User: The site I'm asking about, on an HTH tetR-type domain-containing protein, is a helical surface that mixes its charges. Acids (Asp4, Glu62, Glu65, Glu69, Asp90, Glu127) sit among arginines (Arg7, Arg57, Arg66, Arg94, Arg126), with His68 and small greasy patches at Val58, Ala61 and Leu123. A binder must pair with both signs of charge and still find something to pack on. The structures are computer models, and the effects on binding are judged from those models, not measured.
Target sequence: MAEDTRRRLIDGAIETVRRNGIAGTSARTVAATAGVNQALVFYHFGSVADLLSEACRVATAENVERYHEQFAAVRTLRELLVLGRELHTDQRDRGNVTLLAQMLAGAQADERLAAATRDAIGLWVREIEAVLRRVVTGSPIEPVVDVTGLAHAVSAAFVGMELFEAVDPAGSSAALDALDRLGILLEVADELGPVASSALRRRIRSATAGQN
Starting antibody, heavy and light variable domains, each numbered straight along its chain: VH: EVQLQESGPSLVKPSQTLSLTCSVTGDSDTSRKWSWIRKFPGNKLEYMGYIISMDVTGYHPSLKSRISITRDTSKNQYYLQLNSVTTEDTATYYCARKQLAYWGQGTSVTVSS VL: DIVLTQSPATLSVTPGDSVSLSCRASQSVSKYLHWYQQKSHESPRLLIKYASQSVSGIPSRFSGSGSGTDFTLSINSVETEDFGMYFCQQDEGMLYTFGGGTKLEIK

Modelled complex:
Amino acid sequence: MAEDTRRRLIDGAIETVRRNGIAGTSARTVAATAGVNQALVFYHFGSVADLLSEACRVATAENVERYHEQFAAVRTLRELLVLGRELHTDQRDRGNVTLLAQMLAGAQADERLAAATRDAIGLWVREIEAVLRRVVTGSPIEPVVDVTGLAHAVSAAFVGMELFEAVDPAGSSAALDALDRLGILLEVADELGPVASSALRRRIRSATAGQN
Amino acid sequence: EVQLQESGPSLVKPSQTLSLTCSVTGDSDTSRKWSWIRKFPGNKLEYMGYIISMDVTGYHPSLKSRISITRDTSKNQYYLQLNSVTTEDTATYYCARKQLAYWGQGTSVTVSS
Amino acid sequence: DIVLTQSPATLSVTPGDSVSLSCRASQSVSKYLHWYQQKSHESPRLLIKYASQSVSGIPSRFSGSGSGTDFTLSINSVETEDFGMYFCQQDEGMLYTFGGGTKLEIK
């Protein structure tokens, strides 16, 4: 009984944020969506902010799980970009880009929402990091890549492009096309013979030496 | 080479709590979805619920008031608890993972006086 | 709840026949429909994933087709080892559902 009500409130909070944004989310609007008494928001969670924090974690854990097997199947950077395009389309169609945008905005003003959003983004970062670790092993770029740092950079860039699409869809599309072309270049580099590959590794090491 | 094995009582009295354990070998990735499914007499399958990362759970609507799925990552074990059972809960219970690609052998549970 | 309706409930055939089993969803599940075989006293076995994708170790006589709401499992030249129950399952959402099953039996 208590677990059912708690989960209904979580699901109601997710839907309320998608429909109304953070600004339109209150104990009243969440409870109305969930079909329960609004006092139960405070009873089960203590505050609307704590409810939203848990809703963010639940929504993200379920979304990451949806794509886990697809991430596990990725073998190249280009395949990761293809999955990213599919993920974006599916998440937009489900209203989850809006949810992400609202949680990031709320995180600016509320430390609890910031912590929950960081935890949630961390689930995506871990999936991307696992892919990048598999892809980078044996590549000419392996000696100069911080895989964990790159996973964060890729995640932040993708989130940025998802958010930017709402205001500049042509620009967002162009950014994804540019990344796709870069993926083609890296794929061609990986197909090089031993001599050309060694020369490329030397050039990469030389180019990055001044950045240490 | 993931292996799943269910264990627990084969007979439970009405109104008691059914407790089952799924023991897992060959894979310790706790961020993956772990599912409980049951098959009733008459060959009908019911998806009972799941547990995933951060101990997020989801349950079949008809079971939400009675079911609990938990885990112990140090033992690589997943637990099903079903409260207030009736004879209608008589079934074979399975744990499964990887989008139901891997299933345990199943454990038969009879609820009767 | 997404309801999956399987037909026929029972299909009696002679080994060597080719057959088709139907699964119809109450709403679109896109490609997120999977097929399982369950023989007596065994656990379900995944045959086809994502409507039409083959699974390692499954004979090529099993194939799947469809998308959206209408799905078909085809068994080309049924063998005696193929008799048993067949289920469809959707995972478009986090809470999966199963069809009622089709029993494939010897005529």
Take the starting antibody as the reference. What does heavy Asp29→Tyr + heavy Tyr50→Asp + light Gly93→Ala do, in heavy CDR1, heavy CDR2 and light CDR3?

Model: This variant underperforms in silico, so the reference stays. Neither the starting antibody nor the variant settles into a trustworthy modelled pose, so there are no contacts to explain the drop, and the three swaps can't be separated.

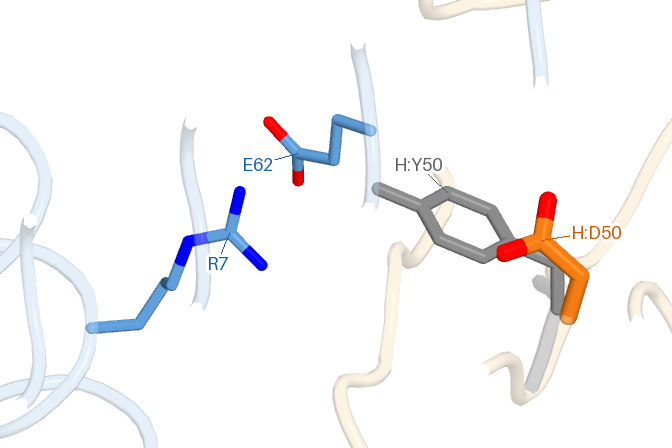
Heavy Tyr50→Asp near target Arg7 and Glu62, with the old side chain gray, the new one orange and the target's residues blue. Dashes in these pictures mark polar contacts in a single prediction; the discussion ignores those that don't recur across predictions.

User: Next, light Glu92→Lys, in light CDR3.

Model: It is favored by the calculation and becomes the new reference. The model now shows contacts, though Lys92 itself only grazes the target's Arg66. Lysine beside arginine is no charge match, so that contact doesn't explain the gain.

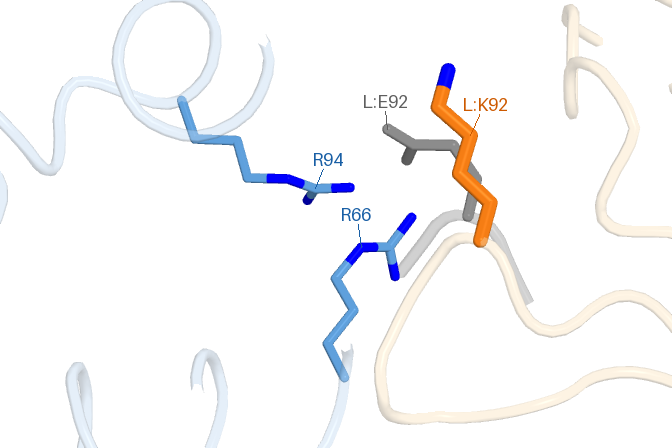
Light Glu92→Lys, with target Arg66 and Arg94.

User: From that reference, heavy Ser31→Arg in CDR1?

Model: Predicted affinity falls sharply, and the reference is kept. Ser31 makes only a light contact with the target's Glu65. With Arg31 the model no longer gives a dependable pose. An arginine near an acid looks reasonable on charge, so the contacts leave this result unexplained.

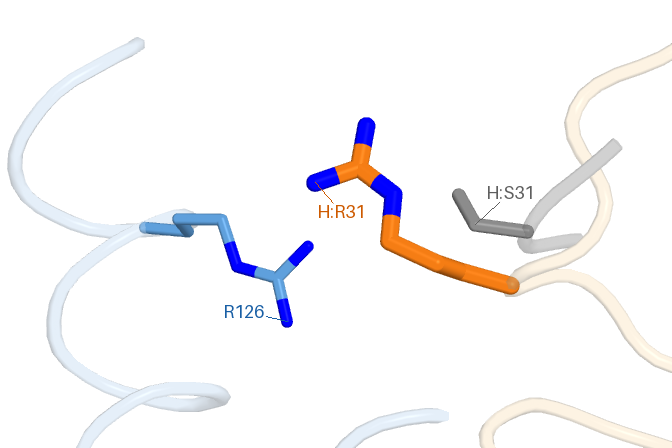
Heavy Ser31→Arg, with target Arg126.

User: Now heavy Arg32→Glu + heavy Thr57→Pro, in CDR1 and CDR2.

Model: The pair is computed to be strongly unfavorable, and the reference stands. Arg32 forms salt bridges with the target's Glu65 and Glu127, and it hydrogen-bonds to and packs against His68. Thr57 offers a backbone hydrogen bond to Arg7. No reliable pose survives the swaps. Glu32 would probably repel the acids that Arg32 was pairing with, but the share due to Pro57 is unknown.

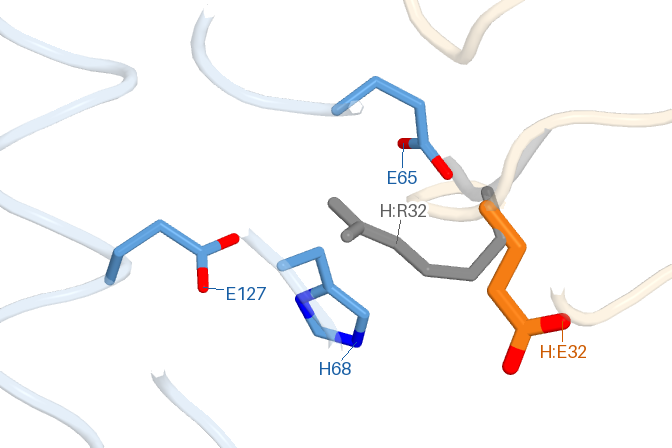
Heavy Arg32→Glu, with the variant laid onto the earlier pose, and target Glu65, His68 and Glu127.

User: What about heavy Tyr50→Phe, which removes only a hydroxyl group from CDR2?

Model: For so small a change, the loss is large: the modelled interaction gets much weaker, and the reference is unchanged. Tyr50 hydrogen-bonds to the target's Glu62. Phenylalanine keeps the ring but can't make that bond, which probably matters beside a charged acid. The confident pose is lost too.

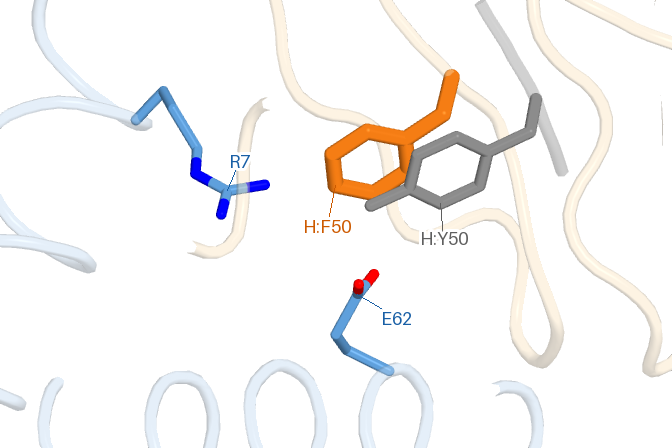
Heavy Tyr50→Phe, with target Arg7 and Glu62.

User: Then heavy Ser31→Asn + heavy Ile52→Val + light Gly93→Leu?

Model: The calculation disfavors this variant heavily, and the reference remains. In the reference, CDR2's Ile52 packs on the target's Ala61, Glu62 and Glu65, Ser31 lightly meets Glu65, and light Gly93 has no lasting contact. None of these can be traced in the variant, whose pose is unreliable. Valine's smaller side chain may fill the Ala61 patch less well, but the three swaps aren't separated.

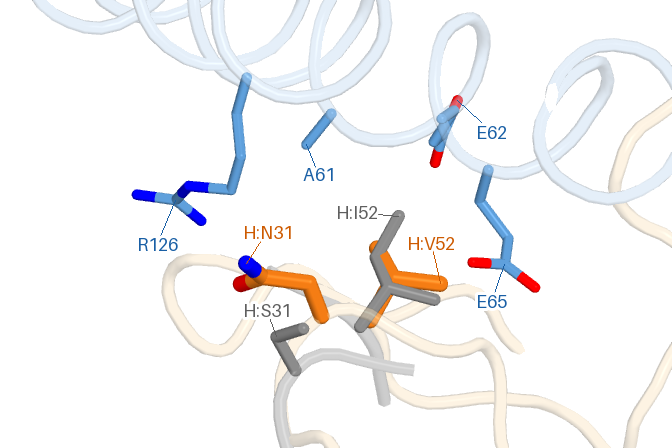
Heavy Ile52→Val and heavy Ser31→Asn, with target Ala61, Glu62, Glu65 and Arg126.

User: Heavy Tyr50→Arg + heavy Met54→Glu, both in CDR2?

Model: Far worse by prediction; the reference holds. Tyr50 gives up its hydrogen bond to the target's Glu62, and Met54 its packing on Arg57, as the model loses a dependable pose. Glu54 could have suited Arg57 on charge. The Tyr50→Phe result suggests that losing the tyrosine hydroxyl could be damaging enough, though this pair can't prove it.

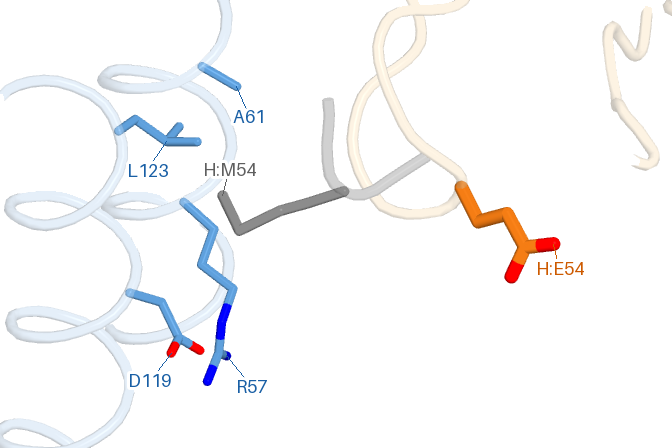
Heavy Met54→Glu, with the variant laid onto the earlier pose, and target Arg57, Ala61, Asp119 and Leu123.

User: Heavy Ser31→Arg again, now joined by light Met94→Asn in CDR3.

Model: Together they outperform the reference in silico and replace it. Arg31 now packs on the target's His68 and forms a salt bridge with Glu127. Met94 packed on Glu62 and Glu65; Asn94 hydrogen-bonds to Glu62 and Arg66 and still packs on Glu62. Elsewhere, heavy Asp29 gains a hydrogen bond to His68 and heavy Lys98 a salt bridge with Glu65, while Arg32 loses its bonds to His68 and Glu127. A polar side chain plausibly suits this charged spot better than methionine. Arg31 alone did badly, so the credit belongs to the pair.

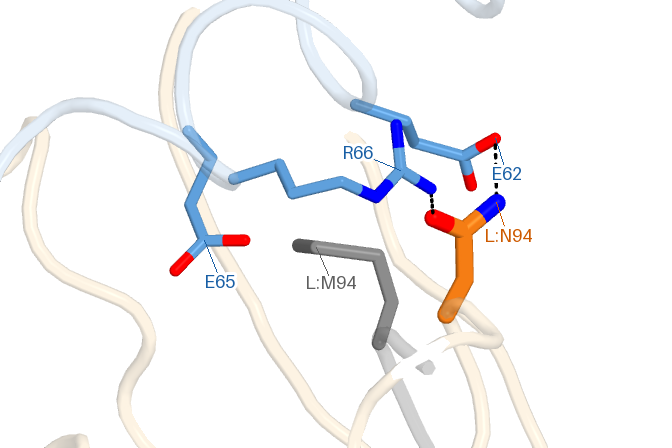
Light Met94→Asn, with target Glu62, Glu65 and Arg66.

User: On this new reference, heavy Arg31→Tyr + heavy Lys98→Ile + light Tyr96→Ala?

Model: Predicted affinity falls a long way, and the reference is retained. Arg31 loses its salt bridge with the target's Glu127. Lys98, in heavy CDR3, loses one with Glu65 and a hydrogen bond to the backbone of Arg66. Light Tyr96 had only a slight contact with Glu65. Removing two positive charges that face acids is a likely cause, though the swaps came together and the variant has no trustworthy pose.

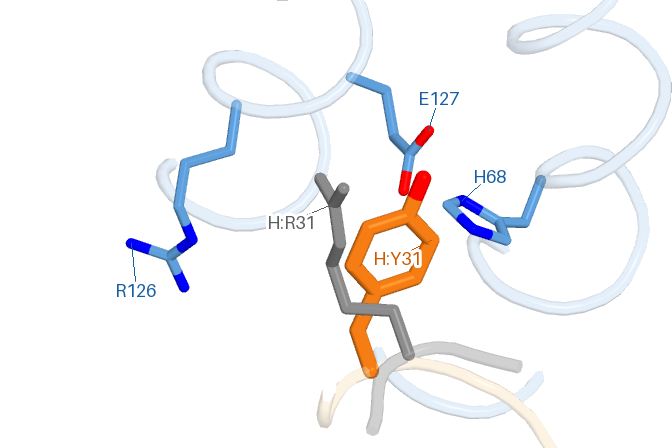
Heavy Arg31→Tyr, with the variant laid onto the earlier pose, and target His68, Arg126 and Glu127.

User: Heavy Met54→Phe alone?

Model: This one is computed to be unfavorable, so the reference stays, even though Phe54 touches more. Met54 packs on the target's Arg57 and Leu123; Phe54 adds Ala61 and Asp119. Meanwhile Arg31 loses its salt bridge with Glu127 and sits near Arg126, a like charge. The bulkier ring may disturb its neighbors more than its own packing repays.

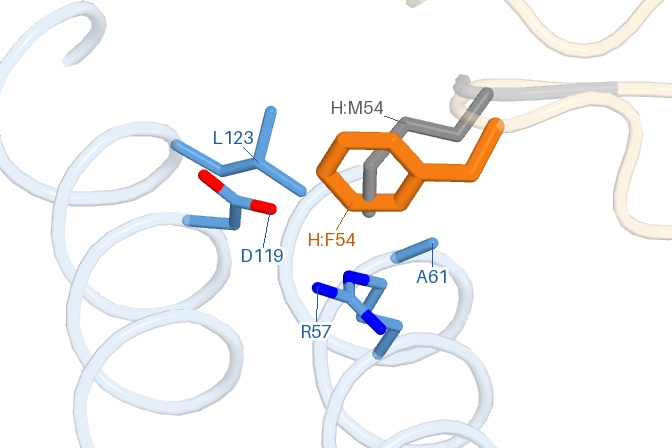
Heavy Met54→Phe, with target Arg57, Ala61, Asp119 and Leu123.

User: Heavy Arg32→Tyr + heavy Val56→Ile + heavy Gly58→Lys?

Model: The variant underperforms in silico and isn't carried forward. Its pose shifts, and all three new side chains end up without steady contacts. Val56 had packed on the target's Val58, Ala61 and Glu62, while Arg32 and Gly58 had touched it only lightly. Lys98 also loses its salt bridge with Glu65. The bulk of Lys58 in place of glycine might push the loop away, but no single swap can be blamed.

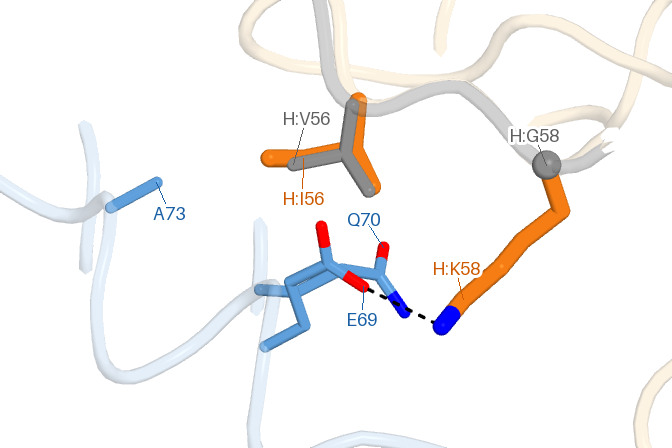
Heavy Val56→Ile and heavy Gly58→Lys, with the old binder laid onto the new pose, and target Glu69, Gln70 and Ala73.

User: Heavy Asp29→Arg, in CDR1?

Model: A severe drop in the modelled interaction follows, and the reference is unchanged. Asp29 hydrogen-bonds to the target's His68; with Arg29 no pose can be relied on. An acid is a natural partner for histidine and a basic arginine is not, which may account for the loss.

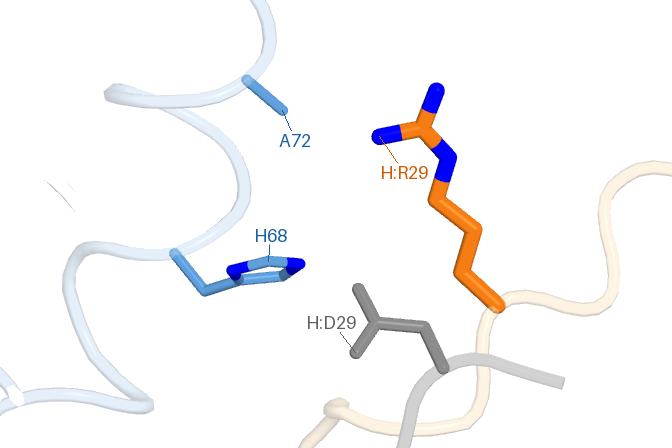
Heavy Asp29→Arg, with target His68 and Ala72.

User: Heavy Arg32→Lys + heavy Ile52→Tyr + light Asn94→Lys?

Model: The calculation strongly disfavors it, so the reference stays put. The antibody lands in a different pose. Lys32 pairs with the target's Glu69, Tyr52 moves to Gln70, Val74 and Glu79, and Lys94 reaches Glu187 and Glu191. New salt bridges don't rescue the prediction. Tyrosine may be too large for the place where Ile52 packed, but the swaps aren't separated.

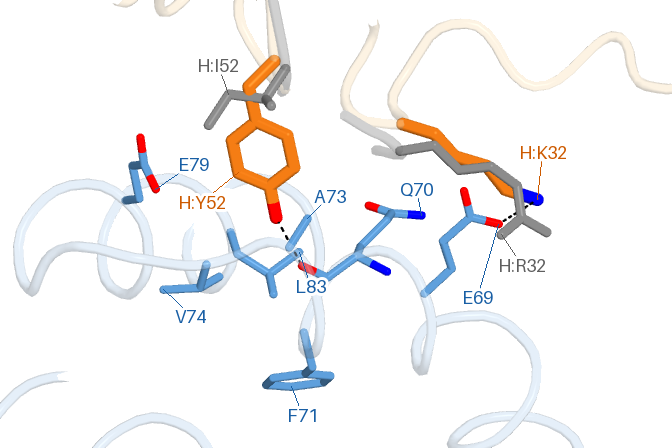
Heavy Ile52→Tyr and heavy Arg32→Lys, with the old binder laid onto the new pose, and target Glu69, Gln70, Phe71, Ala73, Val74, Glu79 and Leu83.

User: Heavy Arg32→Tyr + heavy Lys33→Arg + heavy Ser53→Leu?

Model: Predicted affinity rises, and this trio becomes the reference. Tyr32 packs on the target's His68 and Glu69, where Arg32 had only brushed Glu65 and His68. Arg33 keeps Lys33's packing on Glu65 and adds a salt bridge. Leu53 packs on Ala61, Glu65 and Leu123, which Ser53 hardly reached. Lys98 trades its salt bridge with Glu65 for one with Glu69. Leucine's greasy side chain likely suits Ala61 and Leu123, but the gain belongs to the trio.

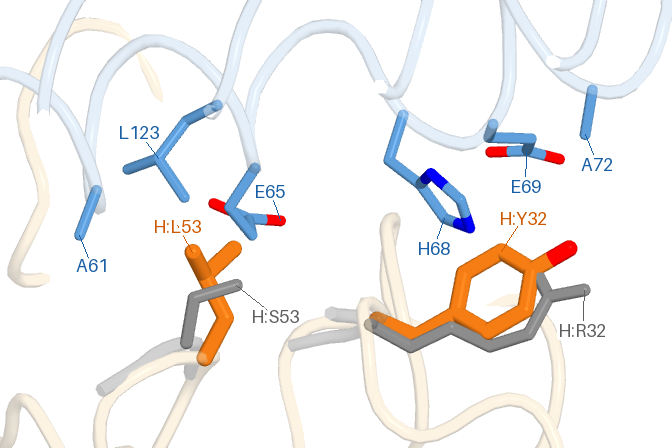
Heavy Arg32→Tyr and heavy Ser53→Leu, with target Ala61, Glu65, His68, Glu69, Ala72 and Leu123.

User: Heavy Val56→Ile + heavy Lys98→Arg + light Gly93→Gln?

Model: The calculation sees practically no difference, so the reference is kept. Ile56 still packs on the target's Val58 and Glu62 but loses Ala61. Arg98 bridges to Glu65 instead of Glu69 and lies near Arg66. Gln93, like Gly93, makes only faint contact with Arg66. These are conservative exchanges of shape and charge, which fits the level result.

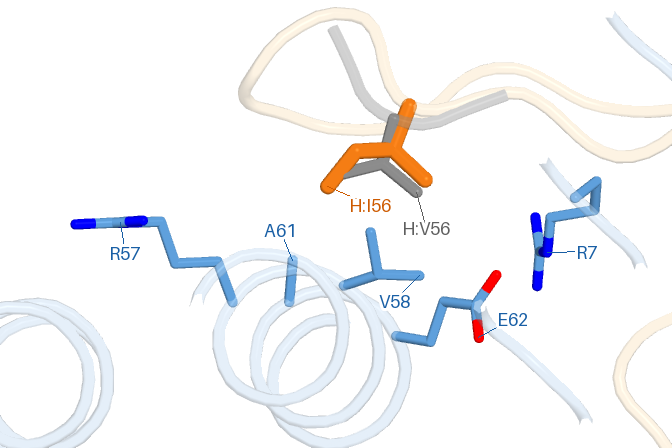
Heavy Val56→Ile, with target Arg7, Arg57, Val58, Ala61 and Glu62.

User: Heavy Met54→Phe once more, now beside Leu53?

Model: It is again disfavored, and the reference stands. Phe54 keeps Met54's packing on the target's Arg57 and Leu123, but Leu53 loses its packing on Ala61 and Glu65, and Lys98 its packing on Glu69. As before, the larger ring seems to cost its neighbors contacts.

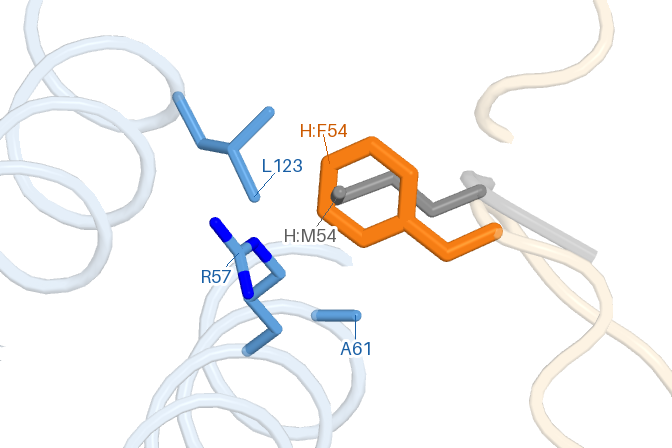
Heavy Met54→Phe, with target Arg57, Ala61 and Leu123.

User: Which design ends up best overall?

Model: The one carrying heavy Ser31→Arg, Arg32→Tyr, Lys33→Arg and Ser53→Leu, with light Glu92→Lys and Met94→Asn. It is predicted to be far better than the start, though the modelled interface earns only moderate confidence.
Final antibody: VH: EVQLQESGPSLVKPSQTLSLTCSVTGDSDTRYRWSWIRKFPGNKLEYMGYIILMDVTGYHPSLKSRISITRDTSKNQYYLQLNSVTTEDTATYYCARKQLAYWGQGTSVTVSS VL: DIVLTQSPATLSVTPGDSVSLSCRASQSVSKYLHWYQQKSHESPRLLIKYASQSVSGIPSRFSGSGSGTDFTLSINSVETEDFGMYFCQQDKGNLYTFGGGTKLEIK

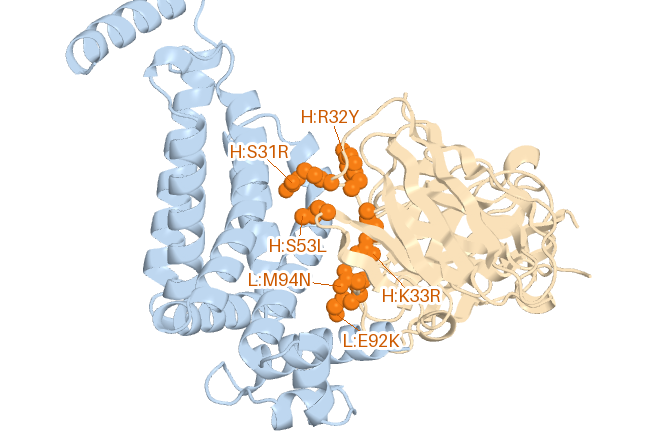
The whole final complex, target pale blue and binder pale orange, with the side chains that differ from the start as orange spheres.

User: So what does this target want from a binder?

Model: The predictions favor a heavy chain that does most of the work. Tyr50 should keep its hydroxyl for the target's Glu62, the clearest single-swap lesson here. Asp29 should stay acidic for His68, since arginine fails there alone. Position 54 favors flexible methionine; phenylalanine loses in both settings.

Around these, Ile52, Leu53 and Val56 supply greasy packing near Ala61, with isoleucine apparently tolerated at 56. Basic side chains at 31, 33 and 98 face Glu127, Glu65 and Glu69. Arg31 needs care: it fails alone and succeeds only together with light Asn94, whose polar side chain meets Glu62 and Arg66. Tyr32 is favored in one combination but not in another, so its value depends on its surroundings. Light Lys92 helps for reasons the contacts don't show.

What to avoid is removing the Tyr50 hydroxyl, reversing the charge at 29, or adding bulk at 54. More tentatively, because those swaps came in groups, avoid an acid at heavy 32, loss of the positive charges at 31 and 98, and resizing Ile52. More contacts or new salt bridges don't guarantee a better prediction if the rest of the interface moves.